The target was an AMMECR1 domain-containing protein from Mariprofundus, possibly a single domain of it, and the starting design was a 64-residue minibinder. Every complex was a predicted structure, and effects on binding were read from scores of the modelled interfaces, not measured.

Target sequence: MSESVNKGRVLIGIARAEIAKKLAVPFDEPAASGQDWLEEPAAAFVTLTINGALRGCIGSLEARRSMIDDVRSNARAAAFEDPRFPPLSMEEFSNVMVEVSVLTELEAMHAYTENIAISKLRPGIDGVVFKFGMYKATFLPQVWDQLPDPVDFLGHLKAKAGLSAEFWHPEVLLFKYQVKRYCEKDLSSERQ

Starting design: MLDLTQEEAEEAFREFAKENGITKPFHFPGFDPSDPLLTEEERKVLIAFYKWLRKTGRLPEFER

Predicted structure:
């Protein structure tokens, strides 16, 4: 079993165990205790889908707590506290598909001008955080599929933050990160 | 997702805020609960806003 498959099994099992606990449904959490990487600070998303449709999605951008605590908290929130959906029901539990996405640490972009910032963005690879005072927004890497041009990507990111697409200021802060996705569907396939 | 434009959601939020005595400014791009930049306070306010939208008939009830 590859290290990636093992991490995916553990992370998804932790998410499922937390949801199952709140539903009072039996579920054996994988043997995850003692794995040091679970105790390291991390930021993760938990995404729930049913028949390919979004059912809940909550995550963290900054590594403020251990991986295991972050995944547990976001799994519970995605299942029961995403206001776009009713709380997940016991009947839905067997039909849900779980994905855990782990973010790398935010890396400050050292860009003196917007043109330099644009030149450092890697389409399809980088998630980007924009901050200027109270204006803030982020795009995950998958947004590149819809906005492949870095100029358009950054302009739309500024618009999401509440500024014009042409906005720039020397005090703008940009950060980039990458995402590793662990999909329950893929783990089942690889196990066989 | 909210079946409202950003402007429509902002108008509704101003009404929600007035009705609930909220004077602190909030900015919710897309009114997206999955936004990882939301603070704990912002998330709670957004959850309350969604509940208010359903209570007032501005957001459809969960179907099927």
């Amino acid at each position: 079993m590859s290290e990636s498959v093992n991490k995916g099994r553990v992370l998804i099992g932790i998410a499922r165990a937390e949801i199952a606990k709140k539903l009072a449904v039996p579920f054996d959490e994988p043997a995850a205790s003692g794995q040091d990487w679970l105790e390291e600070p991390a930021a993760a998303f938990v995404t729930l889908t049913i028949n390919g449709a979004l059912r809940g999605c909550i995550g963290s951008l900054e590594a403020r707590r251990s991986m295991i605590d972050d995944v547990r908290s976001n799994a519970r929130a995605a299942a029961f506290e995403d206001p776009r959906f009713p709380p997940l029901s016991m009947e839905e539990f067997s039909n849900v598909m779980v994905e855990v996405s782990v973010l790398t640490e935010l890396e400050a972009m050292h860009a003196y001008t917007e043109n330099i910032a644009i030149s450092k963005l890697r389409p399809g690879i980088d998630g980007v955080v924009f901050k200027f005072g109270m204006y803030k927004a982020t795009f995950l890497p998958q947004v590149w599929d819809q906005l492949p041009d870095p100029v358009d990507f950054l302009g739309h990111l500024k618009a999401k933050a509440g500024l014009s697409a042409e906005f720039w200021h020397p005090e703008v802060l940009l950060f980039k990160y990458q995402v590793k996705r662990y999909c329950e569907k893929d783990l089942s396939s690889e196990r066989q | 997702m909210l079946d409202l434009t950003q402007e429509e959601a902002e108008e509704a939020f101003r009404e929600f805020a007035k009705e609930n005595g909220i004077t602190k400014p909030f900015h919710f791009p897309g009114f997206d609960p999955s936004d990882p930049l939301l603070t704990e306070e912002e998330r709670k306010v957004l959850i309350a806003f969604y509940k208010w939208l359903r209570k007032t008939g501005r957001l459809p009830e969960f179907e099927r």

The binder met the target mainly through a long loop and its second helix. In the loop, His27 hydrogen-bonded to the backbone of target Ala161, Asp32 formed a salt bridge with target Arg84, and Ser34, Pro36 and Leu37 lay against the target's strands. The target loop from Pro83 to Pro86 was met by binder Pro33, by Ile47, Tyr50 and Arg54 of the second helix, and by Phe62 near the C-terminus. Each mutant was compared with the baseline, the best design up to that point.

## Mutant 1: E40D

Binder Glu40, in the second helix, had no consistent contact with the target. Shortening it to aspartate left predicted binding about the same, and the mutation was not kept. Asp40 did form a salt bridge with target Arg64, but such a pair may gain little if both charges are already well solvated.

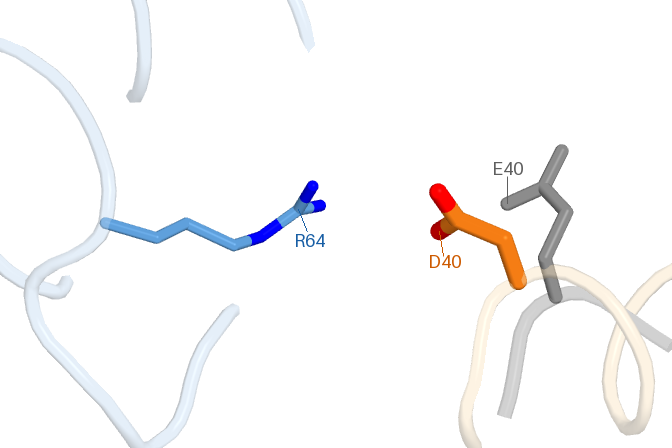
E40D beside target Arg64, with the old side chain in gray, the new one in orange and the target residue in blue. Dashes in these pictures mark polar contacts in a single prediction; a bond that most other predictions lack is treated as absent in the text.

## Mutant 2: S34N

Ser34, in the binder's long loop, rested against Cys57 on a target strand. With asparagine there, the design was expected to be a far weaker binder and was set aside. The complex could not be modelled with confidence, so there were no reliable new contacts to examine. One possibility is that the site fits a small serine but has no room for an amide.

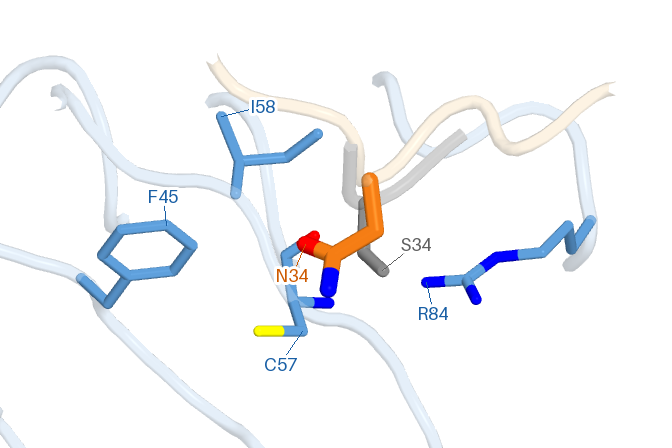
S34N with target Phe45, Cys57, Ile58 and Arg84.

## Mutant 3: R54M

Arg54 reached from the binder's second helix to donate a hydrogen bond to the backbone of target Pro83. The methionine mutant was predicted to bind worse and was dropped. Met54 only grazed Pro83. Methionine offers a long, flexible side chain but no donor for a backbone carbonyl, so the lost hydrogen bond was the likely cost.

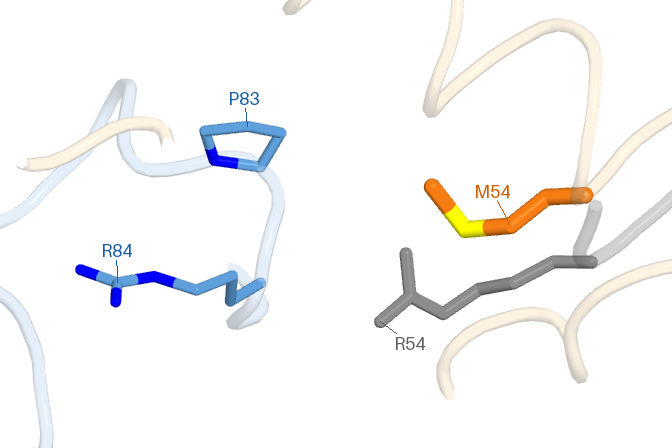
R54M with target Pro83 and Arg84.

## Mutant 4: Y50L

One helical turn earlier, binder Tyr50 lay against target Pro83 and Arg84. Changing it to leucine gave a mutant far inferior by the score, and the tyrosine stayed. The prediction yielded no trustworthy binding arrangement. An aromatic ring provides a broad face for proline and arginine to lie on, which the shorter, branched leucine probably could not supply.

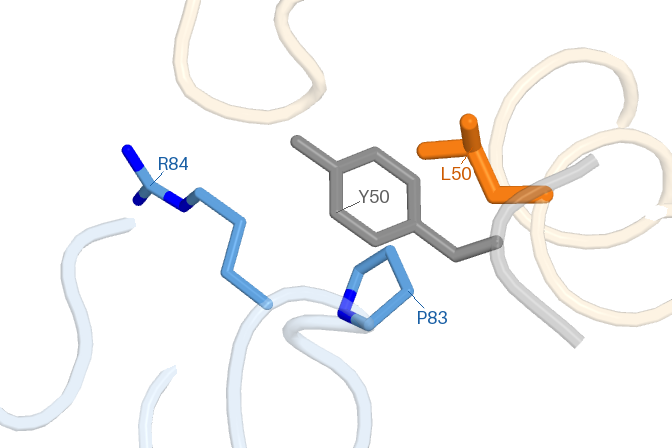
Y50L with target Pro83 and Arg84.

## Mutant 5: F62D

Phe62, in the binder's C-terminal loop, covered target Arg84, Phe85 and Pro86. Aspartate in its place was predicted to bind far worse and was not adopted.

Asp62 touched only Pro86. Elsewhere, binder His27 gained contact with target Tyr135 and binder Glu42 formed a salt bridge with target Lys136, but these did not compensate. A small, charged group was probably a poor cover for this largely nonpolar patch, even with an arginine nearby.

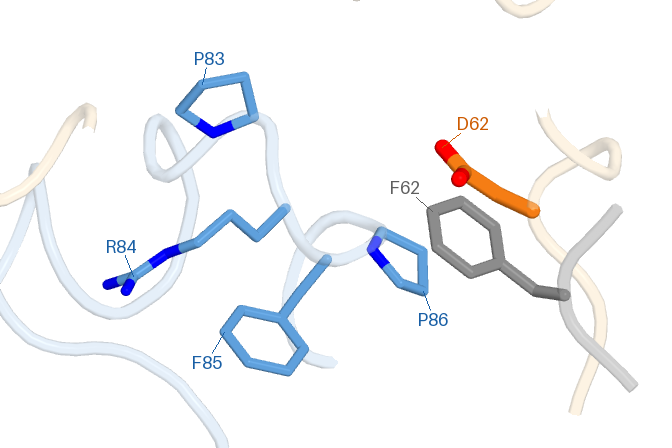
F62D with target Pro83, Arg84, Phe85 and Pro86.

## Mutant 6: E42Y

Glu42, in the binder's second helix, made only glancing contact with target Lys136. The tyrosine mutant was expected to be a weaker binder, so the baseline stood.

Tyr42 found no lasting partner. Binder Asp35 gained a salt bridge with target Lys160, while binder Pro36 lost contact with target Ser60. The mutation may have removed a useful negative charge near Lys136 without giving the ring anything to lie against.

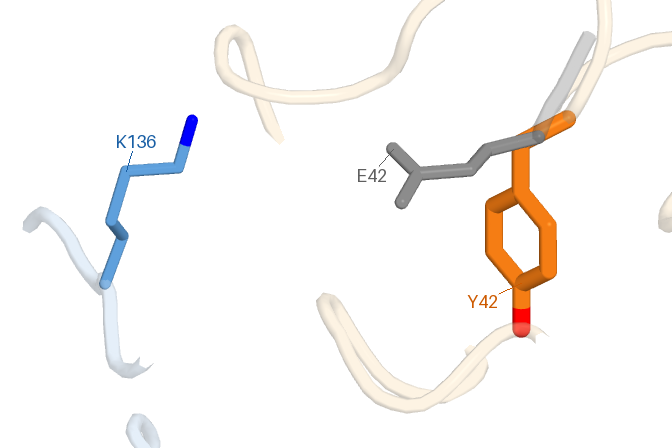
E42Y with target Lys136.

## Mutant 7: F62L

Leucine replaced the binder ring that spanned target Arg84, Phe85 and Pro86. This mutant was inferior by the score, though less so than the aspartate version, and was discarded.

Leu62 held on to Phe85 and Pro86 but lost Arg84. Binder Met1 came into contact with target Arg84 and Phe85, and the salt bridge from binder Glu42 to target Lys136 appeared again. A nonpolar side chain seemed to recover part of phenylalanine's contribution, while lacking its reach and flat face.

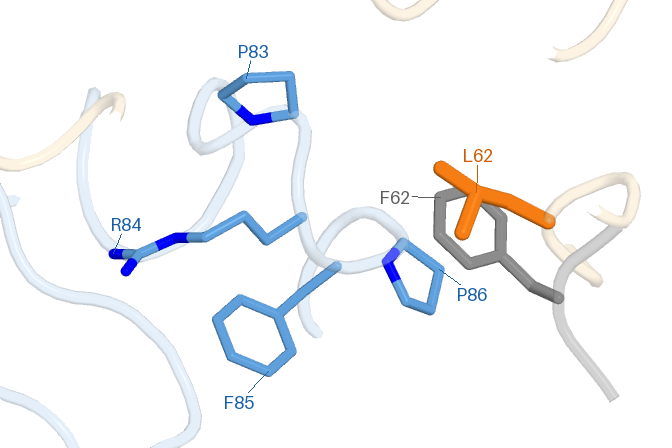
F62L with target Pro83, Arg84, Phe85 and Pro86, the old binder laid onto the new pose.

## Mutant 8: F62Y

This mutation added a hydroxyl to binder Phe62, the ring lying over target Arg84 through Pro86. The mutant was predicted to bind worse, and phenylalanine was retained. Tyr62 touched the same target residues, so the contacts did not explain the loss. The hydroxyl may have been awkward to accommodate or costly to remove from water.

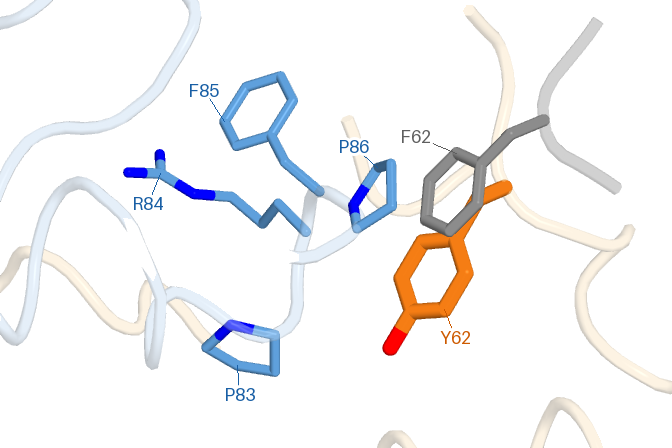
F62Y with target Pro83, Arg84, Phe85 and Pro86.

## Mutant 9: R54E

Binder Arg54, the hydrogen-bond donor to the backbone of target Pro83, was changed to glutamate. A far weaker binder was expected, and the mutation was rejected. The model did not settle on a credible complex. Like methionine, glutamate cannot donate that bond, and its negative charge may also be unwelcome near a carbonyl oxygen, which would fit the larger loss.

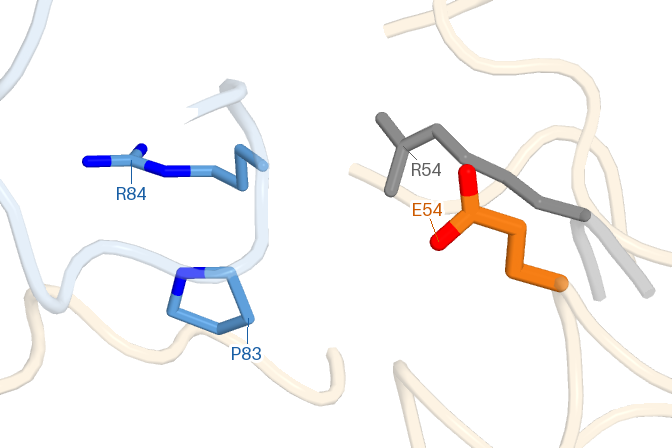
R54E with target Pro83 and Arg84.

## Mutant 10: P36L

Pro36, in the binder's long loop, sat against target Phe45, Ser60, Leu61 and Thr138. With leucine there, the design was predicted to bind better and became the new baseline.

Leu36 contacted Phe45, Gly59 and Leu61, and binder Glu42 formed its salt bridge with target Lys136. Leucine extends farther from the backbone than proline and probably fitted the nonpolar surface around Phe45 and Leu61 better. Removing the proline ring may also have let the loop adjust. The salt bridge was a less convincing explanation, since it had also appeared in mutants that scored worse.

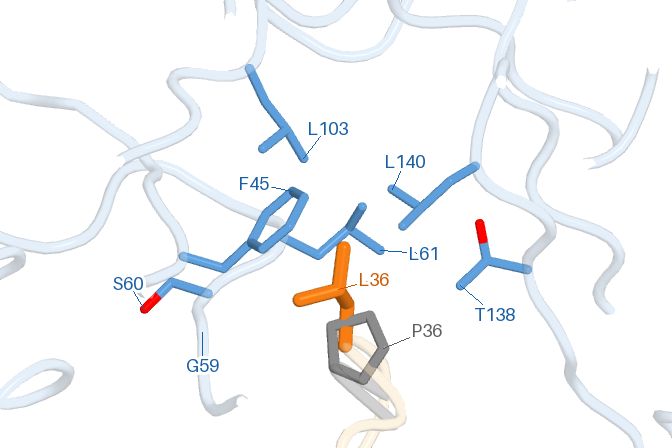
P36L with target Phe45, Gly59, Ser60, Leu61, Leu103, Thr138 and Leu140.

## Mutant 11: Y50N

On the baseline carrying P36L, asparagine replaced binder Tyr50, which lay against target Pro83 and Arg84. The result was far inferior by the score and was not carried forward. As with leucine, the placement of the binder was too uncertain to interpret. With both a nonpolar and a polar replacement faring badly, the size and flat ring of tyrosine seemed to be what mattered.

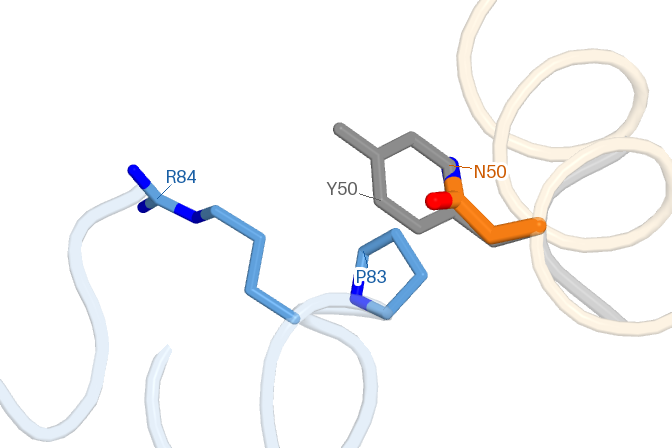
Y50N with target Pro83 and Arg84, the mutant laid onto the earlier design's pose.

## Mutant 12: L37T

Leu37, in the binder's long loop, touched target Leu61, Lys136, Ala137 and Thr138, and its backbone hydrogen-bonded to Lys136. The threonine mutant was expected to be a stronger binder, making P36L/L37T the baseline.

Thr37 gave up Leu61 but kept the other contacts and the hydrogen bond. The gains came earlier in the binder loop: Pro29 met target Ala137, Gly30 made a backbone-to-backbone hydrogen bond with target Lys160, and Asp32 leaned on that same lysine. Threonine is compact and favors the extended backbone used in pairing with a strand, so it may have let the loop seat more closely. It was tested only alongside Leu36, and its benefit could depend on that neighbor.

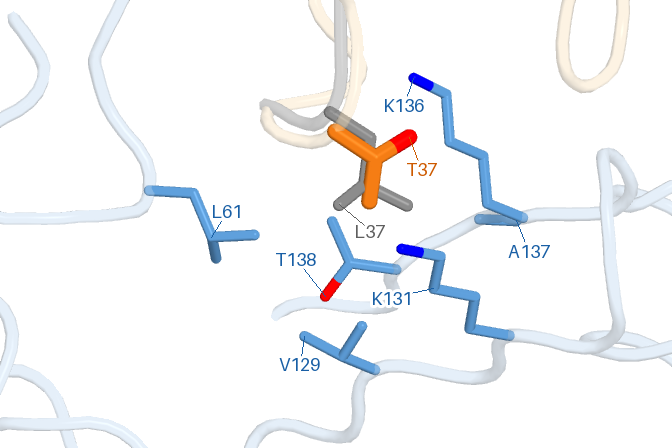
L37T with target Leu61, Val129, Lys131, Lys136, Ala137 and Thr138.

## Mutant 13: F62A

Alanine removed the ring of binder Phe62 from its place over target Arg84, Phe85 and Pro86. The mutant was predicted to bind far worse than the baseline and was abandoned. Ala62 made no sustained contact with the target, presumably because a methyl group could not reach the patch. Together with the other mutants here, this suggested a need for a large, nonpolar side chain.

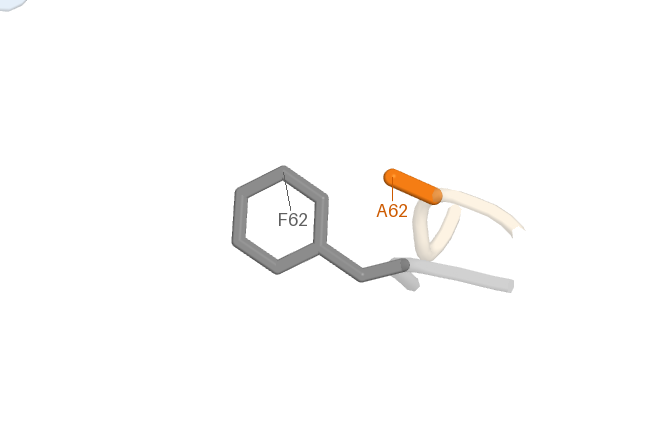
F62A with the old binder laid onto the new pose and no target residue close enough to be drawn.

## Mutant 14: F28I

Phe28, in the binder's long loop, just brushed target Lys160. Isoleucine scored about level with the baseline and was not taken up. Ile28 had no regular target partner, although binder Met1 gained contact with target Arg84 and Phe85, and binder Pro29 with target Lys136. The ring at position 28 probably contributed little directly to the interface.

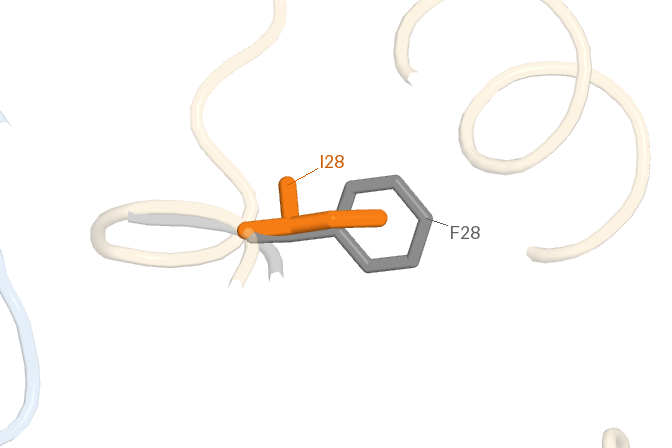
F28I, with no target residue close enough to be drawn.

## Mutant 15: R64H

The binder's C-terminal Arg64 lay against target Pro86, hydrogen-bonded to the backbone of Pro87 and formed a salt bridge with Glu92, while sitting close to the like charge of target Arg55. Histidine made little difference to predicted binding, and the baseline was unchanged.

His64 kept none of these contacts reliably. Relief from the repulsion may have offset the lost attractions, or contacts from a mobile chain end may simply have been worth little.

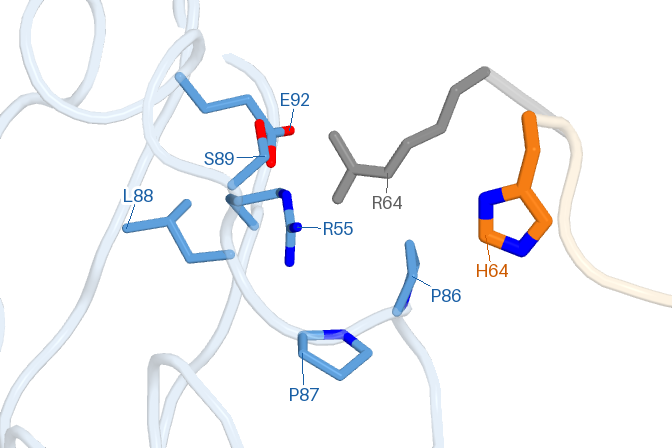
R64H with target Arg55, Pro86, Pro87, Leu88, Ser89 and Glu92.

## The final design

The best design was P36L/L37T. It was predicted to bind far better than the starting design, with a confidently modelled interface.

Final sequence: MLDLTQEEAEEAFREFAKENGITKPFHFPGFDPSDLTLTEEERKVLIAFYKWLRKTGRLPEFER

In this model, binder Leu36 contacted target Phe45, Gly59, Ser60, Leu61, Leu103 and Thr138. Binder Asp32 formed salt bridges with target Arg84 and Lys160, and binder Asp35 also paired with Lys160. From the second helix, Glu42 paired with target Lys136 and Arg43 with target Glu81.

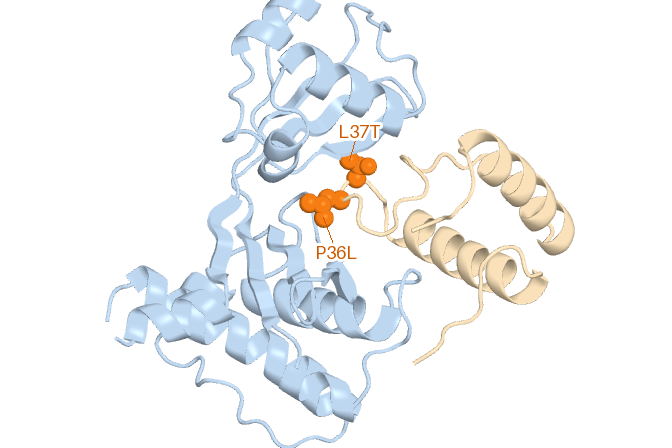
The whole final complex, with the target in pale blue, the binder in pale orange and the side chains that differ from the start as orange spheres.

## What the predictions favored

Over the target loop from Pro83 to Pro86, the predictions favored aromatic rings and a hydrogen-bond donor: binder Tyr50 against Pro83 and Arg84, Phe62 across Arg84 to Pro86, and Arg54 reaching the Pro83 backbone. Every replacement tried at these positions scored worse, even tyrosine for Phe62.

Against the target's strands, they favored a small residue at binder position 34, leucine at 36 for the surface around Phe45 and Leu61, and a compact threonine at 37 that preserved the backbone hydrogen bond to Lys136. Acidic binder residues complemented target Arg84, Lys136 and Lys160, although only Glu42 among them was tested. Binder positions 28, 40 and 64 each tolerated the one change tried, without gain.

The changes to avoid, by these predictions, were removing the ring at binder position 50 or 62, losing the donor or reversing the charge at 54, enlarging Ser34 to asparagine, and exchanging Glu42 for tyrosine.